# Tuning a minibinder against a Pseudomonas ATP-binding protein

The target, an ATP-binding protein from Pseudomonas (possibly a single domain of it): MLSWRNPVDFAKKEVGQVNIYLLLGSPGAGKSHYCSRNFTNVQVVSCDVIRESMFGSIRSYEIRQKVLQEIKNIVSGKVALRQDVVLDTTYFNELEARSFLFGFGGSVKVHAIYIATSLSDCLERNKMRATERVVSDEMVEMLYARISPPSDGERFESITIVN

The starting 89-residue minibinder: MAKGMSEERRKEIYEKYGFDVGDFDPLKVEDFKKLLSKIDDNEDDDDIFFYFVFQVSKKVKDSKEKEKKLKELGKLFRERARIIKEAKQ

This is the structural model for those sequences.
Amino acid sequence: MLSWRNPVDFAKKEVGQVNIYLLLGSPGAGKSHYCSRNFTNVQVVSCDVIRESMFGSIRSYEIRQKVLQEIKNIVSGKVALRQDVVLDTTYFNELEARSFLFGFGGSVKVHAIYIATSLSDCLERNKMRATERVVSDEMVEMLYARISPPSDGERFESITIVN
Amino acid sequence: MAKGMSEERRKEIYEKYGFDVGDFDPLKVEDFKKLLSKIDDNEDDDDIFFYFVFQVSKKVKDSKEKEKKLKELGKLFRERARIIKEAKQ
């Protein structure tokens, strides 16, 4: 099987270097599908998996904040262990939230993978998700509108756009 | 929220700033920009943004037009956040 996008091939790794791969995209964009094809499960930090393990299928703003803090704790832990991490979450779609990732210093390289799926495809695919993962059309649209596209003005080591 | 914003929040905005969010045309990106210029820098603007998104969602049926308007609203929202942050330096 030819794979030109596996984790080993994404970035040249130096001794002590940690790579953080940030998936950007709305619900329904295909972030989890991309992750399953390109990364091992142990590398992936998924907000849906963390929420399920901590709170089951319950969703609320309070739970969202607790899941975000747990994601930050997990990322910090992986960096401390010099382990690469893949972020499959909508929580870092916004610029202010993801600035956390740039606070670890020069040995940590952050790579953006922007799953730039059209709004219509995101809406359609969201309806096909497992029941506990489905959100309203308005929430897909809100999260879609809130995405800060990755830019050269941020400190990303690389930016990949997937259509 | 059936209208994208609670009646309590709309009343709060009216009492503080002298306008109702409904006074602005949600399909005109310039009206969103005008609304944002009328509120304090420290105002909680997430629900105002959601109100505009909700109105676009309900009123715009063509998916390409909807996508374009949502991107424009998002761009303006991010520009305001950047300007406020730079002013605090």

The site centers on a target helix carrying Glu138, Glu141, Met142, Tyr144, Ala145 and Arg146, which the binder meets with its helices 3 and 4. All structures and binding effects here are computed, not measured.

Each trial modifies the baseline, the best design so far, and is compared with it. Substitutions are always in the binder and carry forward only when they improve on the baseline.

## Along helix 3

Trial 1 changes Asp45 to Leu in helix 3, which is expected to enhance affinity. Neither residue holds a steady target contact, but the binder's Asn42 and Glu43 now rest against target Tyr61, and its Lys85 reaches target Glu96. The benefit may be indirect, perhaps from removing charge in an acidic stretch and favoring a helix. Leu45 joins the baseline.

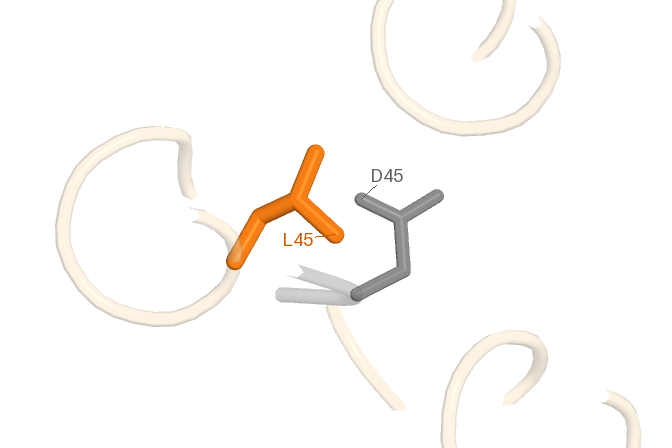
Asp45 to Leu, with no target residue close enough to draw; close-ups show old side chains in gray, new ones in orange and target residues in blue. Here and below, any dashes link polar atoms that lie close in one sampled model; the discussion ignores those that don't recur across predictions.

Trial 2 pairs Glu43 to Ser with Phe50 to Leu, and is expected to reduce affinity sharply. Position 43 trades packing on target Tyr61 for a hydrogen bond to Glu62. Leu50 keeps target Met142 but touches Arg59 instead of Phe55. Elsewhere, binder Lys58 loses its salt bridge to Glu138 and binder Phe77 leaves Arg146. Either substitution could be responsible.

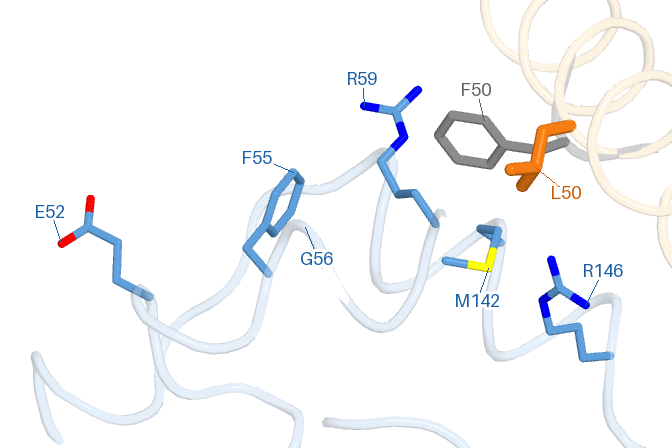
Phe50 to Leu, with target Phe55, Arg59 and Met142.

In trial 3, Glu43 to Asp is expected to leave affinity about the same. The shorter acid hydrogen-bonds to the backbone of target Tyr61 instead of packing against that residue, apparently an even trade. The baseline keeps Glu43.

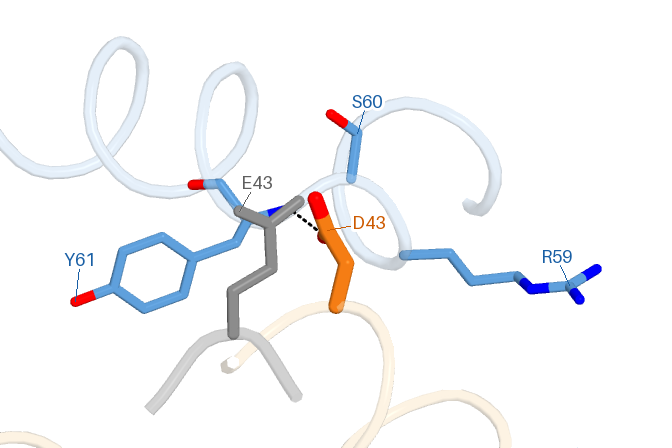
Glu43 to Asp, beside target Arg59, Ser60 and Tyr61.

Asp47 to Leu and Phe54 to Lys come together in trial 4, with a large expected reduction in affinity. Asp47 only grazes the target, and Leu47 makes no steady contact. Phe54 lies against target Glu138, but Lys54 finds no lasting partner despite its complementary charge. Salt bridges from binder Asp46 to Arg64 and binder Lys58 to Glu138 also disappear. Losing the ring may matter, though its effect is not isolated.

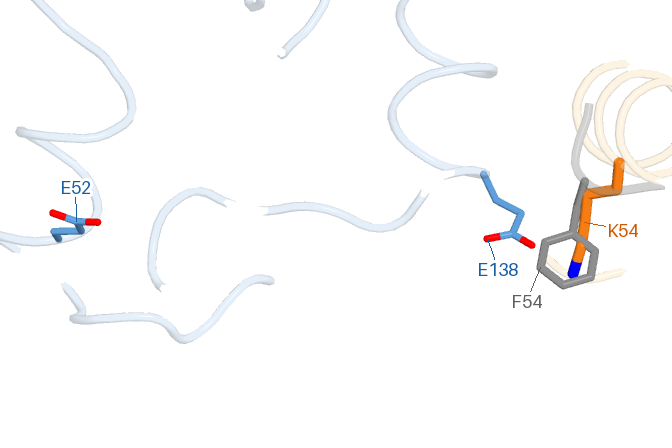
Phe54 to Lys, near target Glu52 and Glu138.

Trial 5 lengthens Asp46 to Glu, and expected affinity is essentially unchanged. Asp46 forms salt bridges with target Arg64 and Arg146; Glu46 keeps only the latter and packs on Tyr61. Binder Glu43 gains backbone hydrogen bonds to target Tyr61 and Glu62 but sits near Glu62's like charge. Gains and losses seem to cancel, and Asp46 stays.

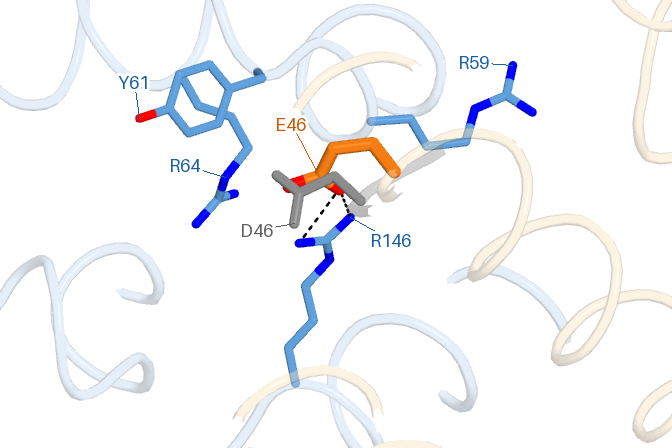
Asp46 to Glu, among target Tyr61, Arg64 and Arg146.

Ser57 to Tyr, in trial 6, is expected to reduce affinity greatly. Serine's small hydroxyl-bearing side chain hydrogen-bonds to target Glu141. With tyrosine, the complex cannot be modelled reliably, so crowding by the ring is only a possibility.

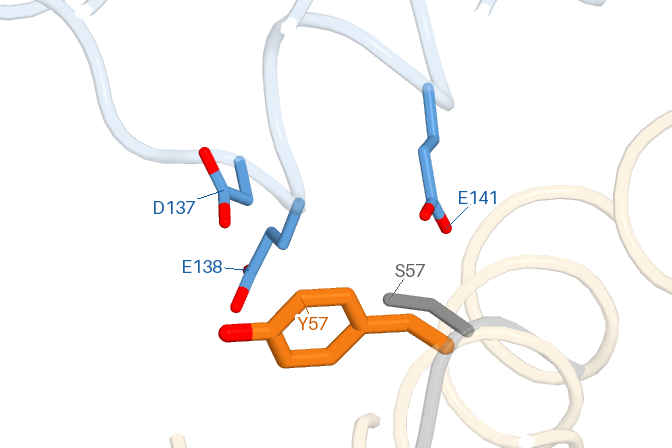
Ser57 to Tyr, with target Asp137, Glu138 and Glu141.

Trial 7 takes Asp47 to Tyr and is expected to reduce affinity. Aspartate brushes target Ser57 and Ser60, whereas tyrosine has no steady partner and the binder docks differently. The local contacts do not explain the move.

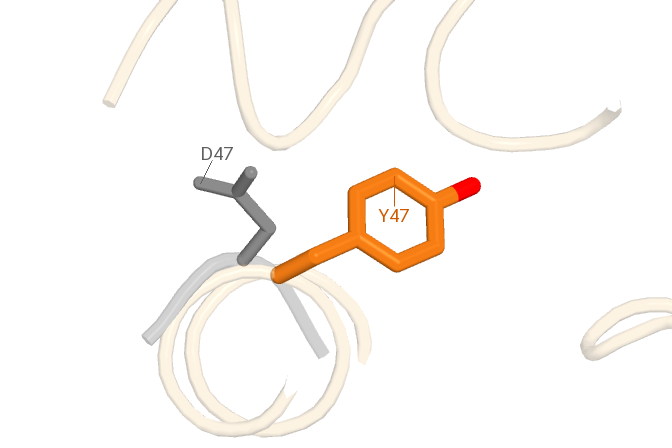
Asp47 to Tyr, with the old binder overlaid on the new pose and no target residue close enough to draw.

Trial 8 combines Arg9 to Asn, in helix 1, with Asp46 to Asn, and expected affinity falls. Position 9 only skims the target in either form. Neutral Asn46 replaces the salt bridges to target Arg64 and Arg146 with a hydrogen bond to Arg146. Since Glu is tolerated here, negative charge plausibly matters, although Asn9 may contribute to the loss.

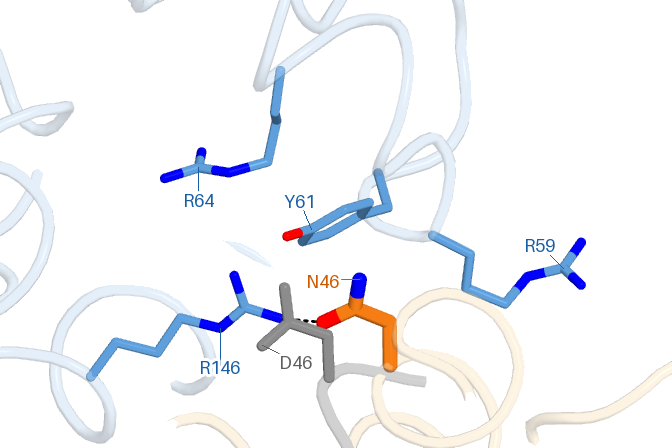
Asp46 to Asn, facing target Arg64 and Arg146.

## Around the target's Glu141

Arg9 to Asn returns in trial 9, alongside Leu70 to Arg in helix 4, and the pair is expected to reduce affinity substantially. Arg9 is peripheral, while Leu70 packs against target Glu141. The variant has no dependable docked arrangement. A long, charged side chain may fit poorly in leucine's place, even beside an acid, but the two effects cannot be separated.

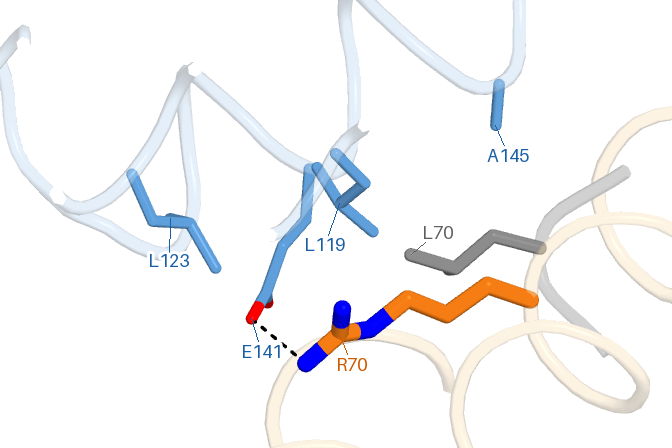
Leu70 to Arg, near target Leu119, Glu141 and Ala145.

In trial 10, Lys66 to Arg is expected to reduce affinity. This helix 4 lysine both forms a salt bridge with target Glu141 and packs on Leu119. Arginine keeps only the bridge, and binder Lys85 also loses its packing on Glu96. Charge alone seems insufficient: the lysine's hydrocarbon stem probably counts too.

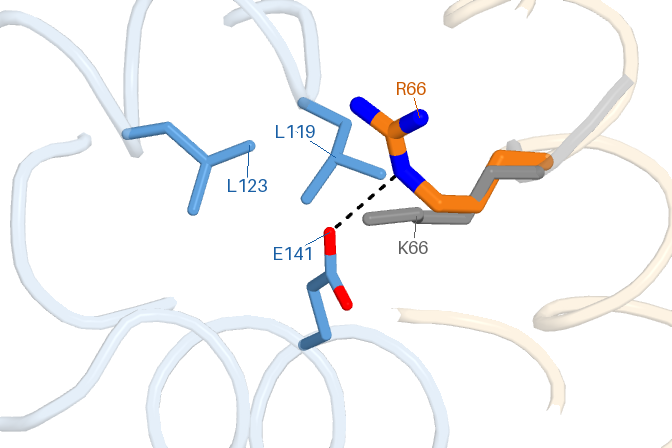
Lys66 to Arg, with target Leu119 and Glu141.

Trial 11 makes Phe54 to Tyr and Ser57 to Phe, for a steep expected reduction in affinity. Tyr54 still lies on target Glu138. Phe57 gives up the hydrogen bond to Glu141 and presses against Asp137, Glu138 and Glu141. The binder shifts, and its Lys58 and Phe77 lose target Glu138 and Arg146, respectively. A nonpolar ring among acids is a plausible cause, though Tyr54 is not tested alone.

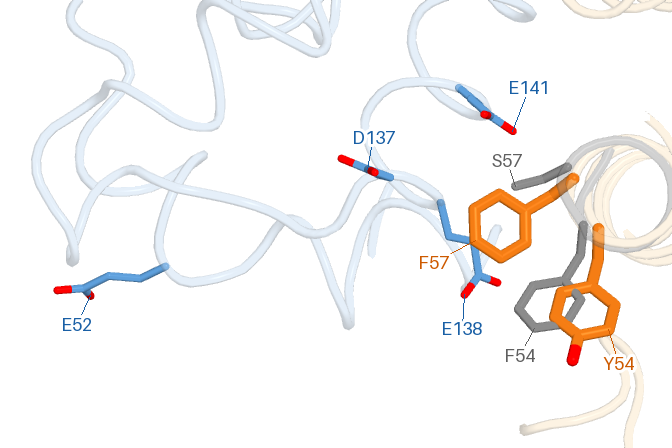
Ser57 to Phe and Phe54 to Tyr, beside target Asp137, Glu138 and Glu141.

## Helix 4 and the loop at the target's Glu94

Arg78 to His and Lys85 to Arg, both in helix 4, make up trial 12 and are expected to enhance affinity. Arg78 hydrogen-bonds to the backbone of target Ile147 and touches Ser148. His78 keeps Ser148, adds packing on Glu94, and hydrogen-bonds to Glu96 and the Arg146 backbone. Arg85 only grazes target Glu96, where Lys85 has a salt bridge. Meanwhile, binder Val53 gains packing on Ala145, and binder Lys66 on Glu141. A compact polar ring may suit this spot, but the credit belongs to the pair, and both enter the baseline.

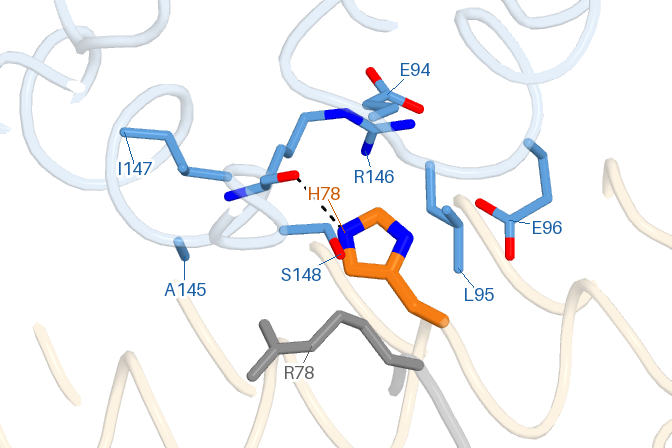
Arg78 to His, among target Glu94, Glu96, Arg146 and Ser148.

## Facing the target's central helix

Trial 13 changes Ser57 to Asn, and expected affinity drops sharply. Asparagine retains the hydrogen bond to target Glu141 and adds packing against it, so the contacts do not explain the loss. The bond alone is evidently not enough; serine's small size may matter.

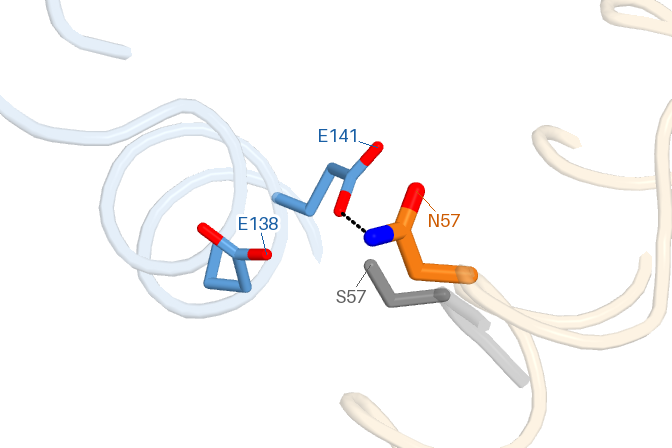
Ser57 to Asn, next to target Glu138 and Glu141.

Trial 14 joins Asn42 to Leu with Ser57 to Lys, and is expected to reduce affinity. Position 42 packs on target Tyr61 either way. Lys57 loses serine's hydrogen bond and lies against target Glu138 and Glu141 without forming a salt bridge. Binder Val53 slips from Ala145 to Glu141, and binder His78 leaves Ser148. This again fits a preference for serine, though Leu42 could share the blame.

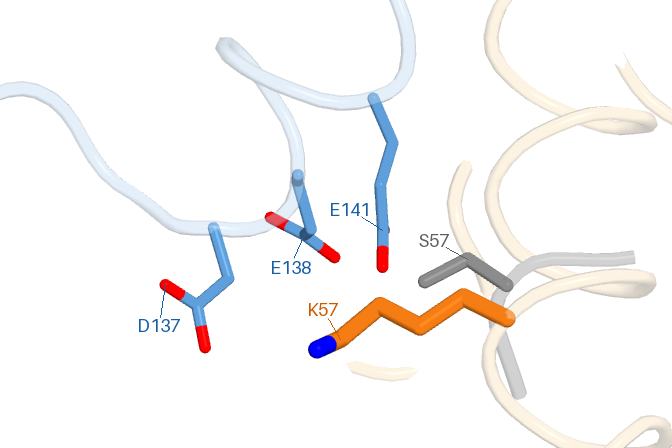
Ser57 to Lys, with target Asp137, Glu138 and Glu141.

Shortening Glu67 to Asp in helix 4, in trial 15, is expected to reduce affinity. Both acids hydrogen-bond to and pack on target Tyr144, but only glutamate also reaches Leu119. Binder Val53 and His78 again lose Ala145 and Ser148, respectively. The extra methylene probably helps span the two target residues.

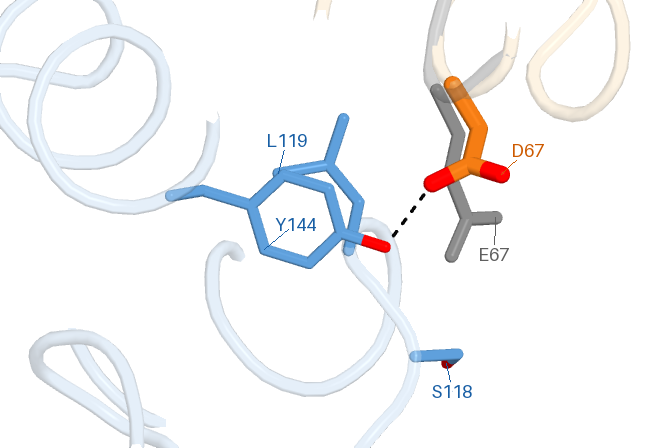
Glu67 to Asp, beside target Leu119 and Tyr144.

Trial 16 substitutes Phe49 to Tyr in helix 3 and Arg82 to Gln, with a large reduction in expected affinity. Phe49 covers target Met142, Ala145 and Arg146. Tyr49 hydrogen-bonds to the Ala145 backbone but packs only on that residue. Position 82 goes from a glancing contact with target Glu96 to nothing steady. The added hydroxyl may displace the ring, although Gln82 cannot be ruled out.

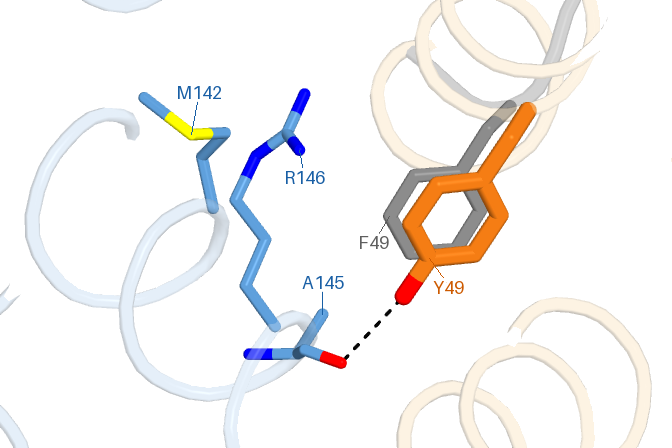
Phe49 to Tyr, against target Met142, Ala145 and Arg146.

In trial 17, Phe50 to Gln is expected to enhance affinity. Glutamine preserves the ring's packing on target Arg59 and Met142 and adds a hydrogen bond to the Arg59 backbone. Its stem can supply nonpolar contact while its amide satisfies the loop, something neither Phe nor Leu can do. Gln50 is kept.

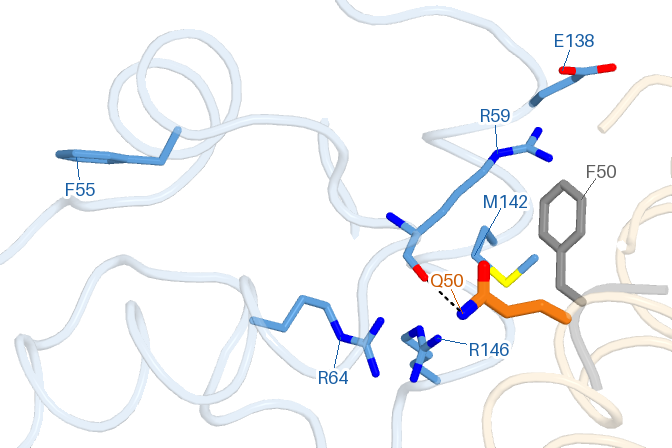
Phe50 to Gln, with target Arg59 and Met142.

## What this target wants

The best design carries Leu45, Gln50, His78 and Arg85, and is expected to enhance affinity greatly over the start. Its interface is predicted with confidence, and here Arg85 does form a salt bridge with target Glu96.

Its sequence: MAKGMSEERRKEIYEKYGFDVGDFDPLKVEDFKKLLSKIDDNEDLDDIFQYFVFQVSKKVKDSKEKEKKLKELGKLFHERARIIREAKQ

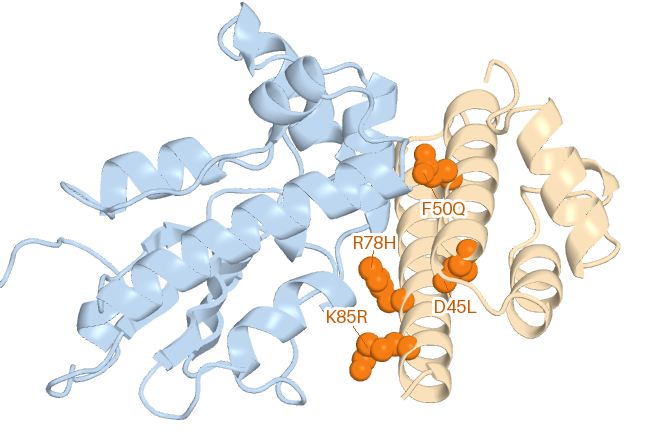
The final complex, with the target in pale blue, the binder in pale orange and side chains that differ from the start as orange spheres.

On binder helix 3, the predictions favor an acid at 46 for target Arg64 and Arg146, glutamine at 50 for the Arg59 backbone, and a small serine at 57 for Glu141. Phe49, Val53 and Phe54 supply nonpolar packing along the target's central helix, while leucine outperforms aspartate at 45 without steady contact.

On binder helix 4, they favor Lys66 and Glu67, which both pack on target Leu119 while bonding to Glu141 and Tyr144, respectively. Leu70 adds packing, and the His78 and Arg85 pair engages the region around target Glu94 and Glu96.

The predictions argue against enlarging binder position 57, placing tyrosine at 47, or assuming that same-charge swaps at 66 and 67 are harmless. With less certainty, because these come from paired substitutions, they also discourage neutralizing 46, adding a hydroxyl at 49, and putting positive charges at 54 or 70 simply because a target acid lies nearby.